# Fitting an antibody to a cupin domain

The surface this antibody covers is made mostly of loops, with a short stretch of helix and a little strand. It belongs to a cupin domain-containing protein from Nonomuraea, and the binder is an Fv, the paired heavy and light variable domains. Every structure and outcome here comes from a model's prediction, and none from an experiment.

Target sequence: MPIVLSPEDVVSHDTDARRIWRLLTPETCGANLGAVAGLVAYKYRSPADEPPAGQLGEGHARAEFYYVTQGAGVVRTPAERLEIAAGQAFVIEAGIPHTIWSDQPDQPVLTFYVSLK

Starting Fv: VH: DVQLQESGPSLVKPSQTLSLTCSVTGDSITSNFRSWIRKFPGNRLEYMGYVSYSGSTYYNPSLKSRISITRDTSKNQYYLDLNSVTTEDTATYYCANGNFAYWGQGTLVTVSA VL: DIVLTQSPATLSVTPGNSVSLSCRASQSIYNELHWYQQKSHESPRLLIKAASTLMSGIPSRFSGSGSGTDFTLSINSVETEDFGMYFCQQVLTPLSTFGGGTKLEIK

In silico complex, binder last:
């Protein structure tokens, strides 16, 4: 019996760079989930504010899988700067520094992410 | 309209801790990385470290046990603490954002007995 | 540490002439190099990011070129306000490093 959740069902975590809705978690779906998943809205960065390779932060302990649901933006890793848009999917491997942002001044790029446990 | 401004003492005695504040206006300090850089007499620039948008830090290995970079998001400020200073720490200290497009005005700190 | 070597240390030029400033890295940094101008008693001003991208508000007489280990900042038809120090910075690694600078002065 599936549990159906939307952003309104959870408290978002909002920062100046992004807003995160953790939708599918052990708390919302039970301890045997094996993954966490949710939505992230990444805010716009102008070309002047794009981070250099040395300023991408630390990578995550686990690989993260993404699907872009709305908008367009950029995913930056030390090796690559890739344009992304709605309908595309990508993976950030464990330990890889990265930053994601919208390239559209008036709207975020929205992703569904999955992080395995 | 992003502006960064350093503040703190201009004179620090050897063995003391040098403490500086960077006040940011026109931007939230959690939207990007926040850096400290210093310029020695003789025009040599040295990157000191950063605090990331998530609060994690990176420090120049040459400073590793002496440096601390912290922030207070409610005041939109971030801080540099440099312990056990010597006269060799005399420099102009700058705060800058992570893309290095915006720098503070710089503050000269002299370490002298 | 990635070492940046700037040359020449000092460059004397008559306003109206063009100049090129060199920055060489000890290992490949791809295009992860910034160029700055710094005048006396001022903070560094970012001119060029990522080797060749001119920052908003910087005059078009400034341009950057190069990749890998050899980089050039060019100033076409130097103006009197251009005199001062110029630095390069590698931004590939978390430990960013700077060149020793080139002083651009009036001939």
């Amino acid at each position: 019996m599936p549990i159906v959740l939307s952003p309104e069902d959870v408290v978002s975590h909002d920062t100046d760079a992004r807003r995160i809705w953790r939708l599918l978690t052990p708390e919302t779906c039970g301890a045997n989930l094996g993954a966490v998943a949710g939505l992230v809205a990444y805010k716009y960065r102008s070309p002047a504010d794009e981070p250099p390779a040395g300023q991408l932060g630390e990578g995550h302990a686990r690989a993260e899988f993404y699907y872009v649901t709305q908008g367009a933006g950029v995913v930056r890793t030390p090796a690559e700067r890739l344009e992304i848009a709605a309908g595309q999917a990508f993976v950030i491997e464990a330990g890889i520094p990265h930053t994601i942002w919208s390239d559209q001044p008036d709207q975020p790029v929205l992703t569904f992410y999955v992080s395995l446990k | 309209d992003v502006q960064l401004q350093e503040s703190g003492p201009s004179l620090v005695k050897p063995s003391q801790t040098l403490s500086l504040t960077c006040s940011v206006t026109g931007d939230s300090i959690t939207s990007n990385f926040r850096s400290w850089i210093r310029k020695f007499p003789g025009n040599r620039l040295e990157y000191m470290g950063y605090v990331s948008y998530s609060g994690s830090t990176y420090y120049n290995p040459s400073l590793k046990s002496r440096i601390s970079i912290t922030r207070d998001t409610s005041k939109n400020q971030y801080y540099l603490d440099l312990n056990s200073v010597t006269t060799e720490d005399t420099a102009t200290y700058y705060c800058a954002n992570g893309n290095f497009a915006y720098w503070g005005q710089g503050t000269l700190v002299t370490v002298s007995a | 540490d990635i070492v940046l070597t700037q040359s020449p240390a000092t460059l004397s030029v008559t306003p109206g002439n063009s100049v090129s400033l060199s920055c060489r890295a000890s290992q490949s940094i791809y295009n992860e190099l910034h160029w700055y101008q710094q005048k006396s008693h001022e903070s560094p001003r970012l001119l060029i990011k990522a080797a060749s991208t001119l920052m908003s508000g910087i005059p078009s007489r400034f341009s950057g070129s190069g990749s890998g280990t050899d980089f050039t900042l060019s100033i076409n038809s130097v103006e009197t306000e251009d005199f001062g120090m110029y630095f390069c910075q590698q931004v590939l690694t978390p430990l960013s490093t700077f060149g020793g600078g080139t002083k651009l002065e009036i001939k």

Binder residues carry H: for the heavy chain or L: for the light chain, and target residues have no prefix. Numbering runs sequentially along each chain, without an antibody scheme.

At the start, both chains meet the target loop from Pro52 to Gly57. Around it lie polar contacts with Asp16, Arg45, Arg76 and the helical turn from Pro47 to Asp49. Each design makes one substitution in the parent, meaning the best design so far.

## The central loop and the Arg45 edge

L:Val91→Gln changes a CDR-L3 residue that rests against Pro52 and shares a backbone hydrogen bond with Gly54. By the model, this design is less likely to bind, and the parent stays. No reliable pose emerges, so the new contacts are unknown. A compact, nonpolar valine plausibly suits the proline ring better than a long, polar glutamine.

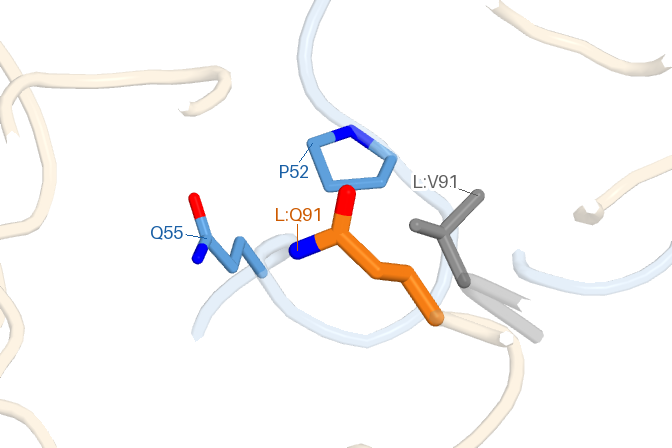
L:Val91→Gln beside Pro52 and Gln55, with the old side chain in gray, the new one in orange and target residues in blue. The close-ups each come from a single predicted structure, whose polar contacts are dashed; the text follows the consensus of the predictions, so the two can differ.

H:Ser31→Gly removes a side chain in CDR-H1, where the serine's backbone hydrogen-bonds to Arg45. Predicted affinity is about the same, and the parent is kept. Glycine makes the same bond, which probably explains the tolerance: a main-chain contact can survive the loss of a side chain.

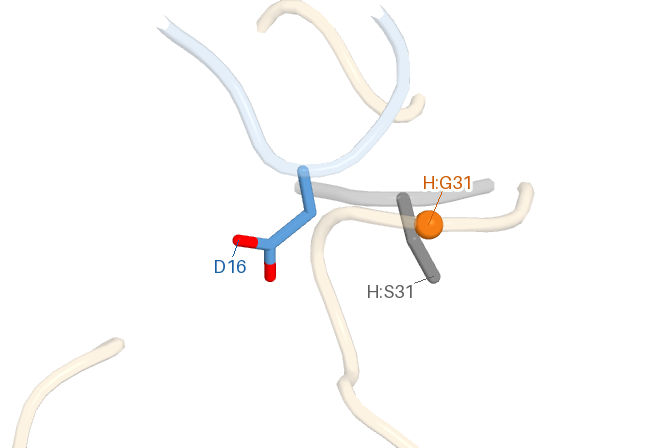
H:Ser31→Gly, shown with the target's Asp16.

L:Leu92→Trp alters another CDR-L3 residue bonded backbone to backbone with Gly54. The substitution is expected to reduce affinity and is dropped. The model cannot place this binder with confidence. One possibility is that the bulky indole disturbs the close approach that the two backbones need.

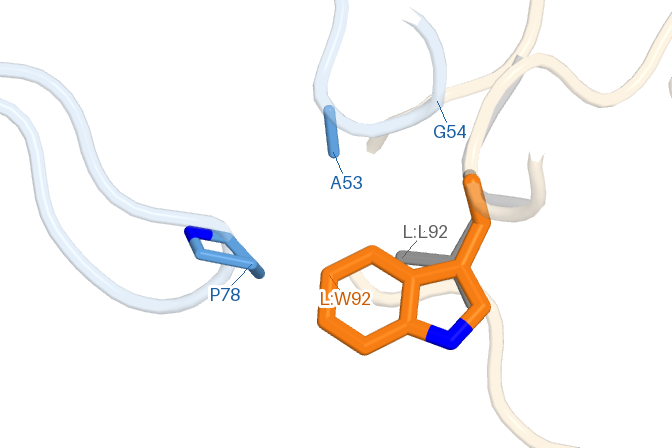
L:Leu92→Trp with the target's Ala53, Gly54 and Pro78.

H:Phe33→Tyr adds a hydroxyl to the CDR-H1 ring that lies across Gln55, Leu56 and Gly57. The model finds binding about as likely as before, so phenylalanine stays. Tyrosine still presses on Gln55 and hydrogen-bonds to the Gly57 backbone. Gln55 gains a bond to the backbone of H:Gly98 but loses its bond to H:Tyr47 and its packing with H:Phe100. These exchanges appear to cancel.

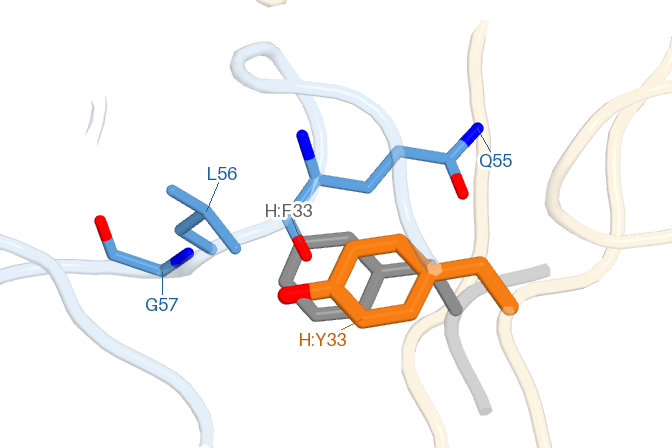
H:Phe33→Tyr with the target's Gln55, Leu56 and Gly57.

H:Ser31→Tyr puts a large ring at the position whose backbone binds Arg45. Expected affinity hardly moves, and serine is retained. The backbone bond persists, the ring leans on Asp49, and neighboring H:Asn32 gains a hydrogen bond to Arg45. Since glycine, serine and tyrosine fare alike, this side chain seems to matter little, even when it adds contacts.

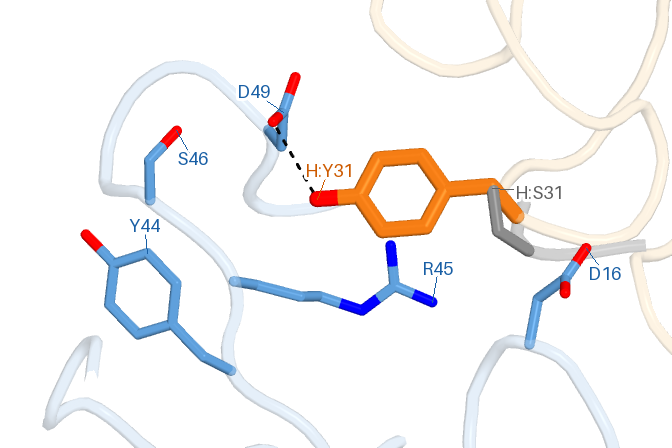
H:Ser31→Tyr among target residues including Asp16, Arg45 and Asp49.

## The light chain near Arg76 and Pro78

L:Tyr30→Lys replaces a CDR-L1 ring that has no consistent contact with the target. This design is more likely to bind, by the model, and becomes the parent. Lysine only grazes Pro78 and Ala79 and forms no salt bridge. The contacts do not explain the gain, though removing a bulky ring from this edge may help.

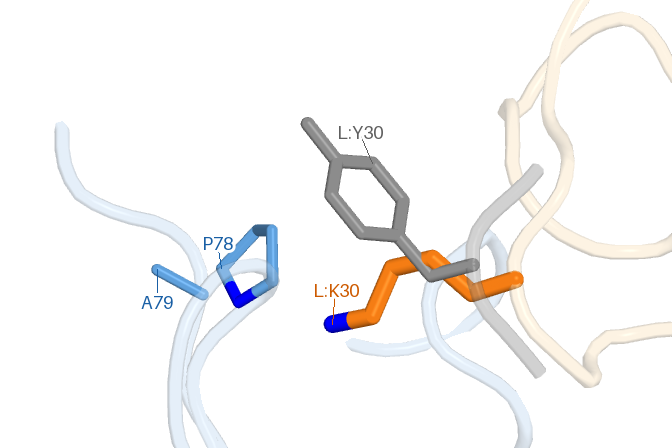
L:Tyr30→Lys with the target's Pro78 and Ala79.

L:Glu32→Asp shortens a CDR-L1 side chain that forms a salt bridge with Arg76, sits against Ala53 and hydrogen-bonds to that alanine's backbone. Affinity is expected to fall, so glutamate stays. There is no dependable pose to inspect. Aspartate keeps the charge but is one methylene shorter, which suggests that reach matters when one residue serves two partners.

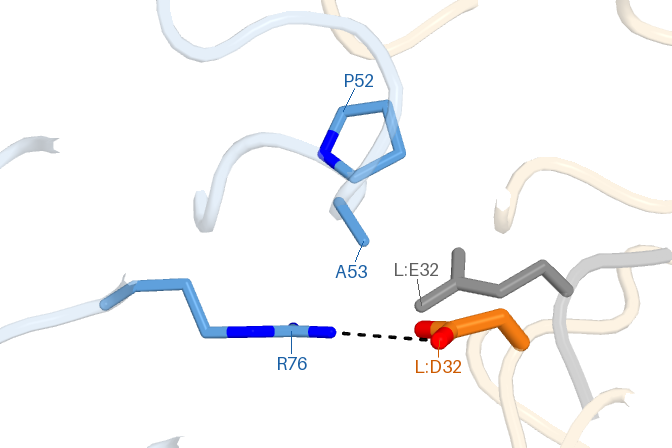
L:Glu32→Asp with the target's Pro52, Ala53 and Arg76.

## Across the heavy-chain loops

H:Tyr53→Asp exchanges a CDR-H2 ring that brushes Arg45 and Thr99 for a small acid. The model rates this design far more likely to bind, and it is carried forward as the parent. Aspartate makes only light contact with Arg18 in this structure. The likely benefit is a negative charge near that arginine, since electrostatic attraction does not require tight packing. Shedding a loosely engaged ring may also contribute.

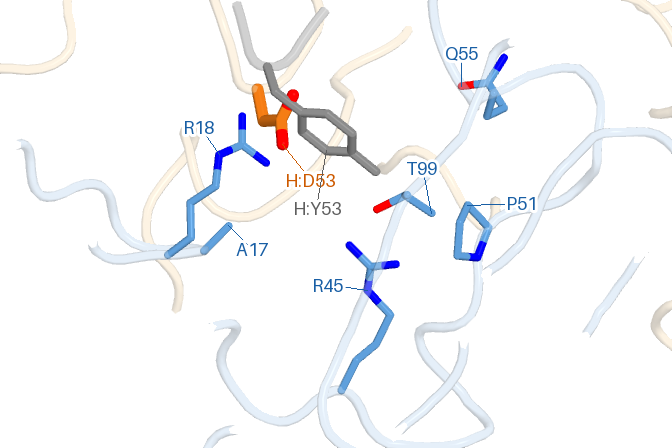
H:Tyr53→Asp among target residues including Arg18, Arg45 and Thr99.

H:Ser35→Ala removes a hydroxyl at the end of CDR-H1, where serine just reaches Gln55. This is expected to reduce affinity, and the parent stands. Alanine has no persistent target contact, although H:Tyr50 now settles against Gln55. The hydroxyl may support the polar surroundings of that glutamine, but so faint a contact leaves the reason uncertain.

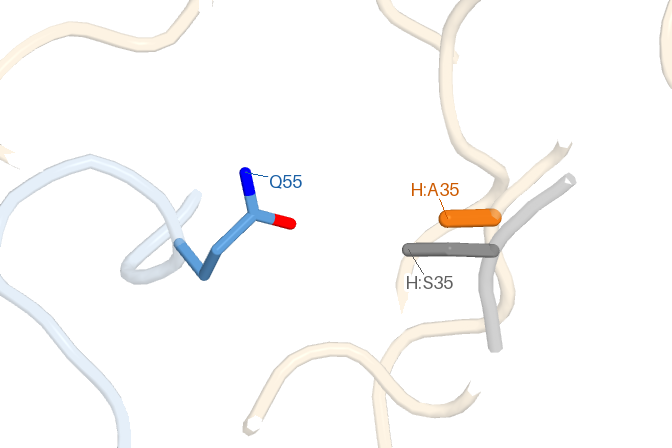
H:Ser35→Ala with the target's Gln55.

H:Tyr102→Lys places a positive charge at a CDR-H3 position with no regular target partner. Binding is about equally likely in the model, and tyrosine is kept. Lysine finds no partner either, so its charge is presumably too poorly placed to exploit an acid such as Asp49.

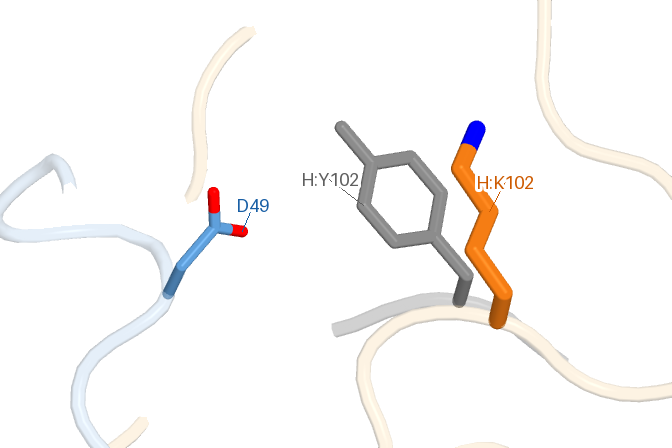
H:Tyr102→Lys, shown with the target's Asp49.

H:Asn99→Tyr enlarges a CDR-H3 residue that hydrogen-bonds to the Ala48 backbone and lies against Asp49. Predicted affinity is essentially unchanged, and the substitution is not adopted. Tyrosine bonds to Arg45 and spreads over that residue, Asp49 through Pro52, and Gln55. Elsewhere, H:Ser35 and H:Tyr50 engage Gln55, and L:Lys49 bonds to the Glu50 backbone. However, the Ala48 bond goes, H:Phe33 loses Gly57, and H:Phe100 loses Pro52. The ring seems to trade one workable arrangement for another.

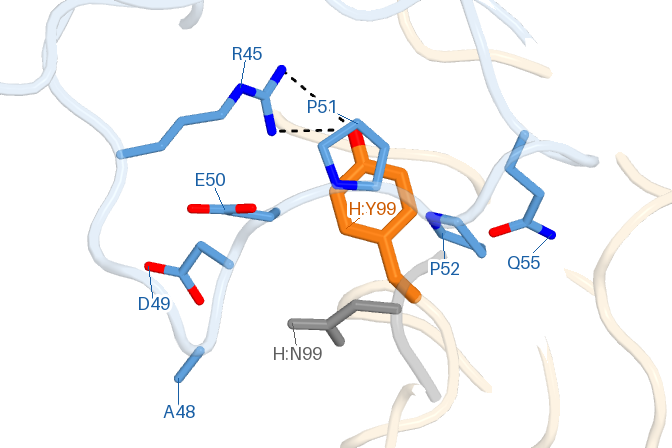
H:Asn99→Tyr with the target's Arg45, Ala48 through Pro52, and Gln55.

H:Asn32→Lys introduces a positive charge in CDR-H1, where asparagine has no stable contact with the target. The substitution is expected to enhance affinity and joins the parent. Lysine lies against Asp49 and forms a salt bridge with it, while the H:Ser31 backbone gains a hydrogen bond to Asp16. The charge pair is the probable cause: unlike H:Lys102, this lysine reaches an acid.

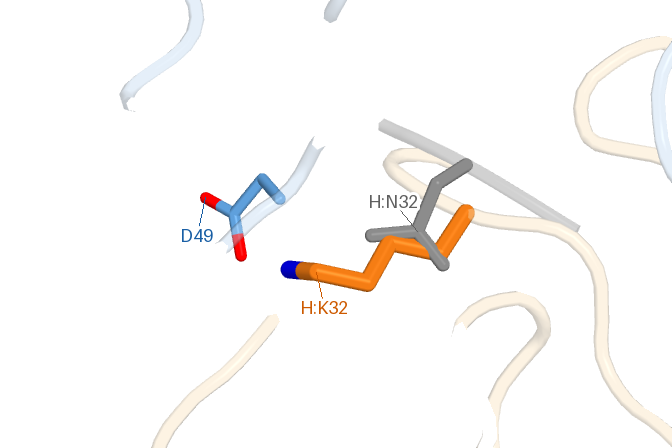
H:Asn32→Lys with the target's Asp49.

## Around Gly54 and Gln55

L:Thr93→Ser trims a methyl group from a CDR-L3 residue that skims Gly54. The model sees little difference in the likelihood of binding, so threonine remains. Serine skims Gly54 in the same way, suggesting that the methyl contributes little. H:Lys32 loses its packing against Asp49, apparently at little cost.

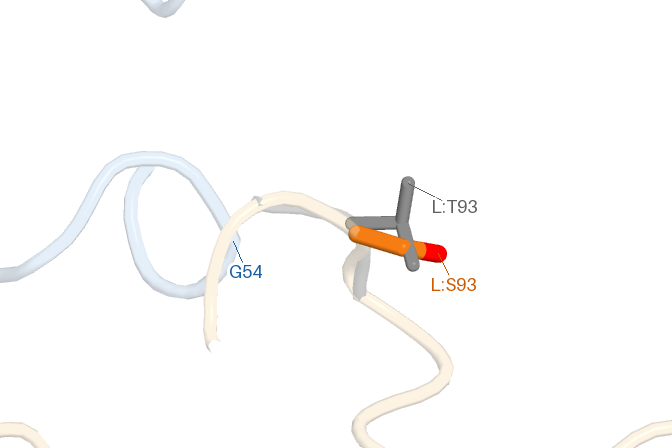
L:Thr93→Ser with the target's Gly54.

H:Tyr50→Ser shrinks a CDR-H2 residue that, in the current parent, lightly touches Gly54, Gln55 and Gly57. By the model, the design is far less likely to bind, and it is set aside. Serine hydrogen-bonds to Gln55, but H:Tyr47 loses its own bond there. H:Ser31 also loses its bond and packing with Asp16, while H:Ser28 gains packing on that acid. The ring probably helps shape the heavy-chain surface, a role that its light target contacts would understate.

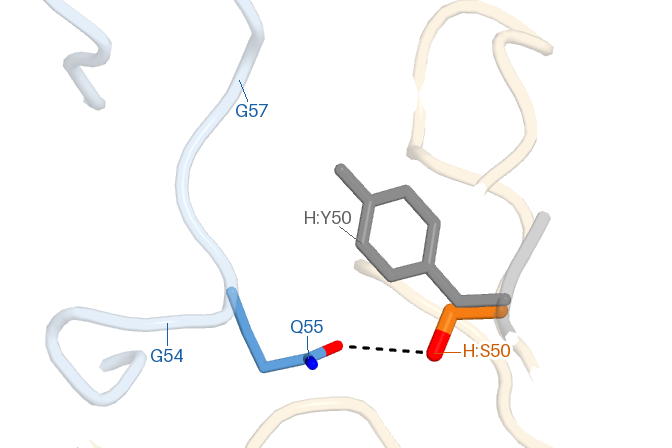
H:Tyr50→Ser with the target's Gly54, Gln55 and Gly57.

## The rims at Asp16 and Pro78

H:Thr30→Gly removes a CDR-H1 side chain that hydrogen-bonds to Asp16. Expected affinity holds roughly level, and the parent is unchanged. Glycine bonds to Asp16 through its backbone, while H:Ser31 loses its backbone bond to the same residue. The loop appears to have more than one way of holding this acid.

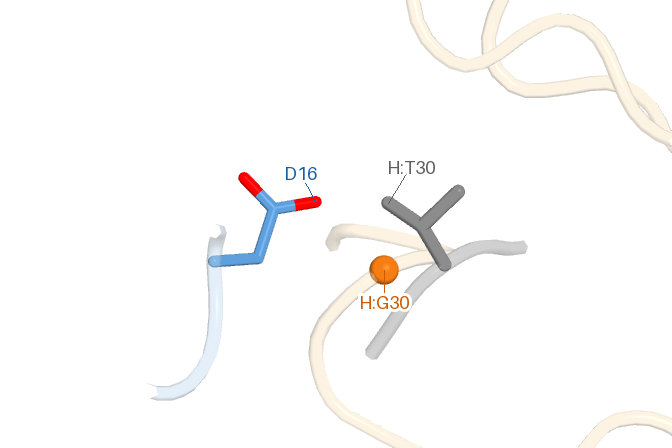
H:Thr30→Gly with the target's Asp16.

L:Lys30→Ser puts a small, neutral residue in place of the CDR-L1 lysine that grazes Pro78 and Ala79. The design is about as likely to bind, by the model, and lysine stays. Serine makes no lasting target contact. The earlier gain here therefore probably owes more to losing tyrosine than to adding a charge.

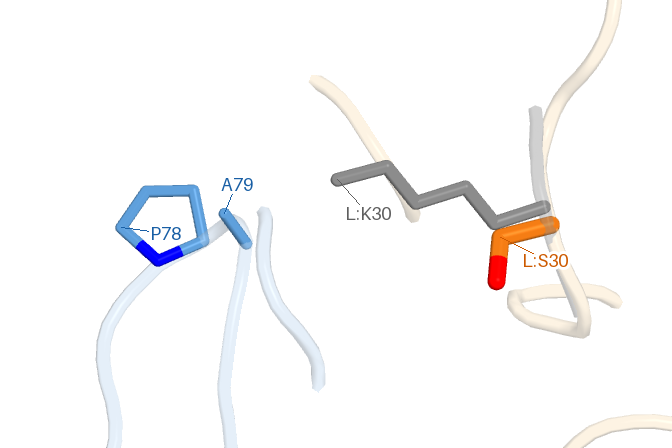
L:Lys30→Ser with the target's Pro78 and Ala79.

## The whole interface

The best design combines L:Tyr30→Lys, H:Tyr53→Asp and H:Asn32→Lys. The model rates it far more likely to bind than the starting Fv, with moderate confidence in the interface. In its predicted structure, H:Asp53 forms a salt bridge with Arg18, and H:Lys32 forms one with Asp49.

Final Fv: VH: DVQLQESGPSLVKPSQTLSLTCSVTGDSITSKFRSWIRKFPGNRLEYMGYVSDSGSTYYNPSLKSRISITRDTSKNQYYLDLNSVTTEDTATYYCANGNFAYWGQGTLVTVSA VL: DIVLTQSPATLSVTPGNSVSLSCRASQSIKNELHWYQQKSHESPRLLIKAASTLMSGIPSRFSGSGSGTDFTLSINSVETEDFGMYFCQQVLTPLSTFGGGTKLEIK

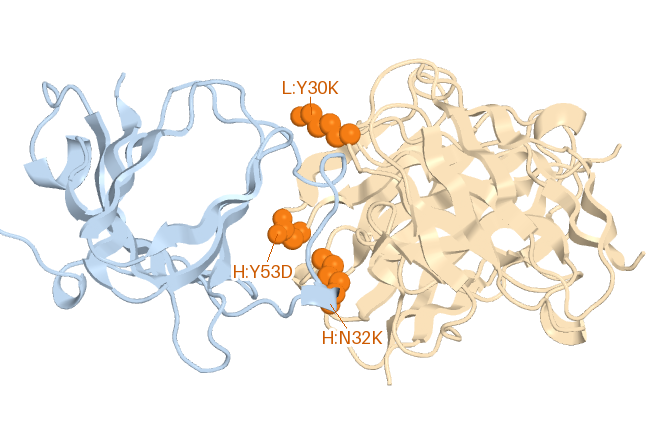
The whole final complex, with the target in pale blue, the binder in pale orange and the side chains that differ from the start as orange spheres.

The predictions favor a binder that preserves its fit around Pro52 to Gly57. That means compact, nonpolar L:Val91 against Pro52, backbone bonds from L:Val91 and L:Leu92 to Gly54, and aromatic rings at H:33 and H:50, with the small hydroxyl of H:Ser35 near Gln55. H:Tyr47 and H:Phe100 also hold this loop, though no substitution tests them.

Around that center, they favor charges placed within reach of a partner: an acid at H:53 for Arg18, a lysine at H:32 for Asp49, and the full length of glutamate at L:32 for Arg76. CDR-H1 supplies hydrogen bonds to Asp16, and L:30 does better with lysine or serine than with tyrosine.

They disfavor a long polar residue at L:91, a bulky ring at L:92, a shorter acid at L:32, removal of the H:35 hydroxyl and, most strongly, replacing the H:50 ring with serine. Extra contact alone, as with tyrosine at H:31 or H:99, brings no predicted gain in affinity.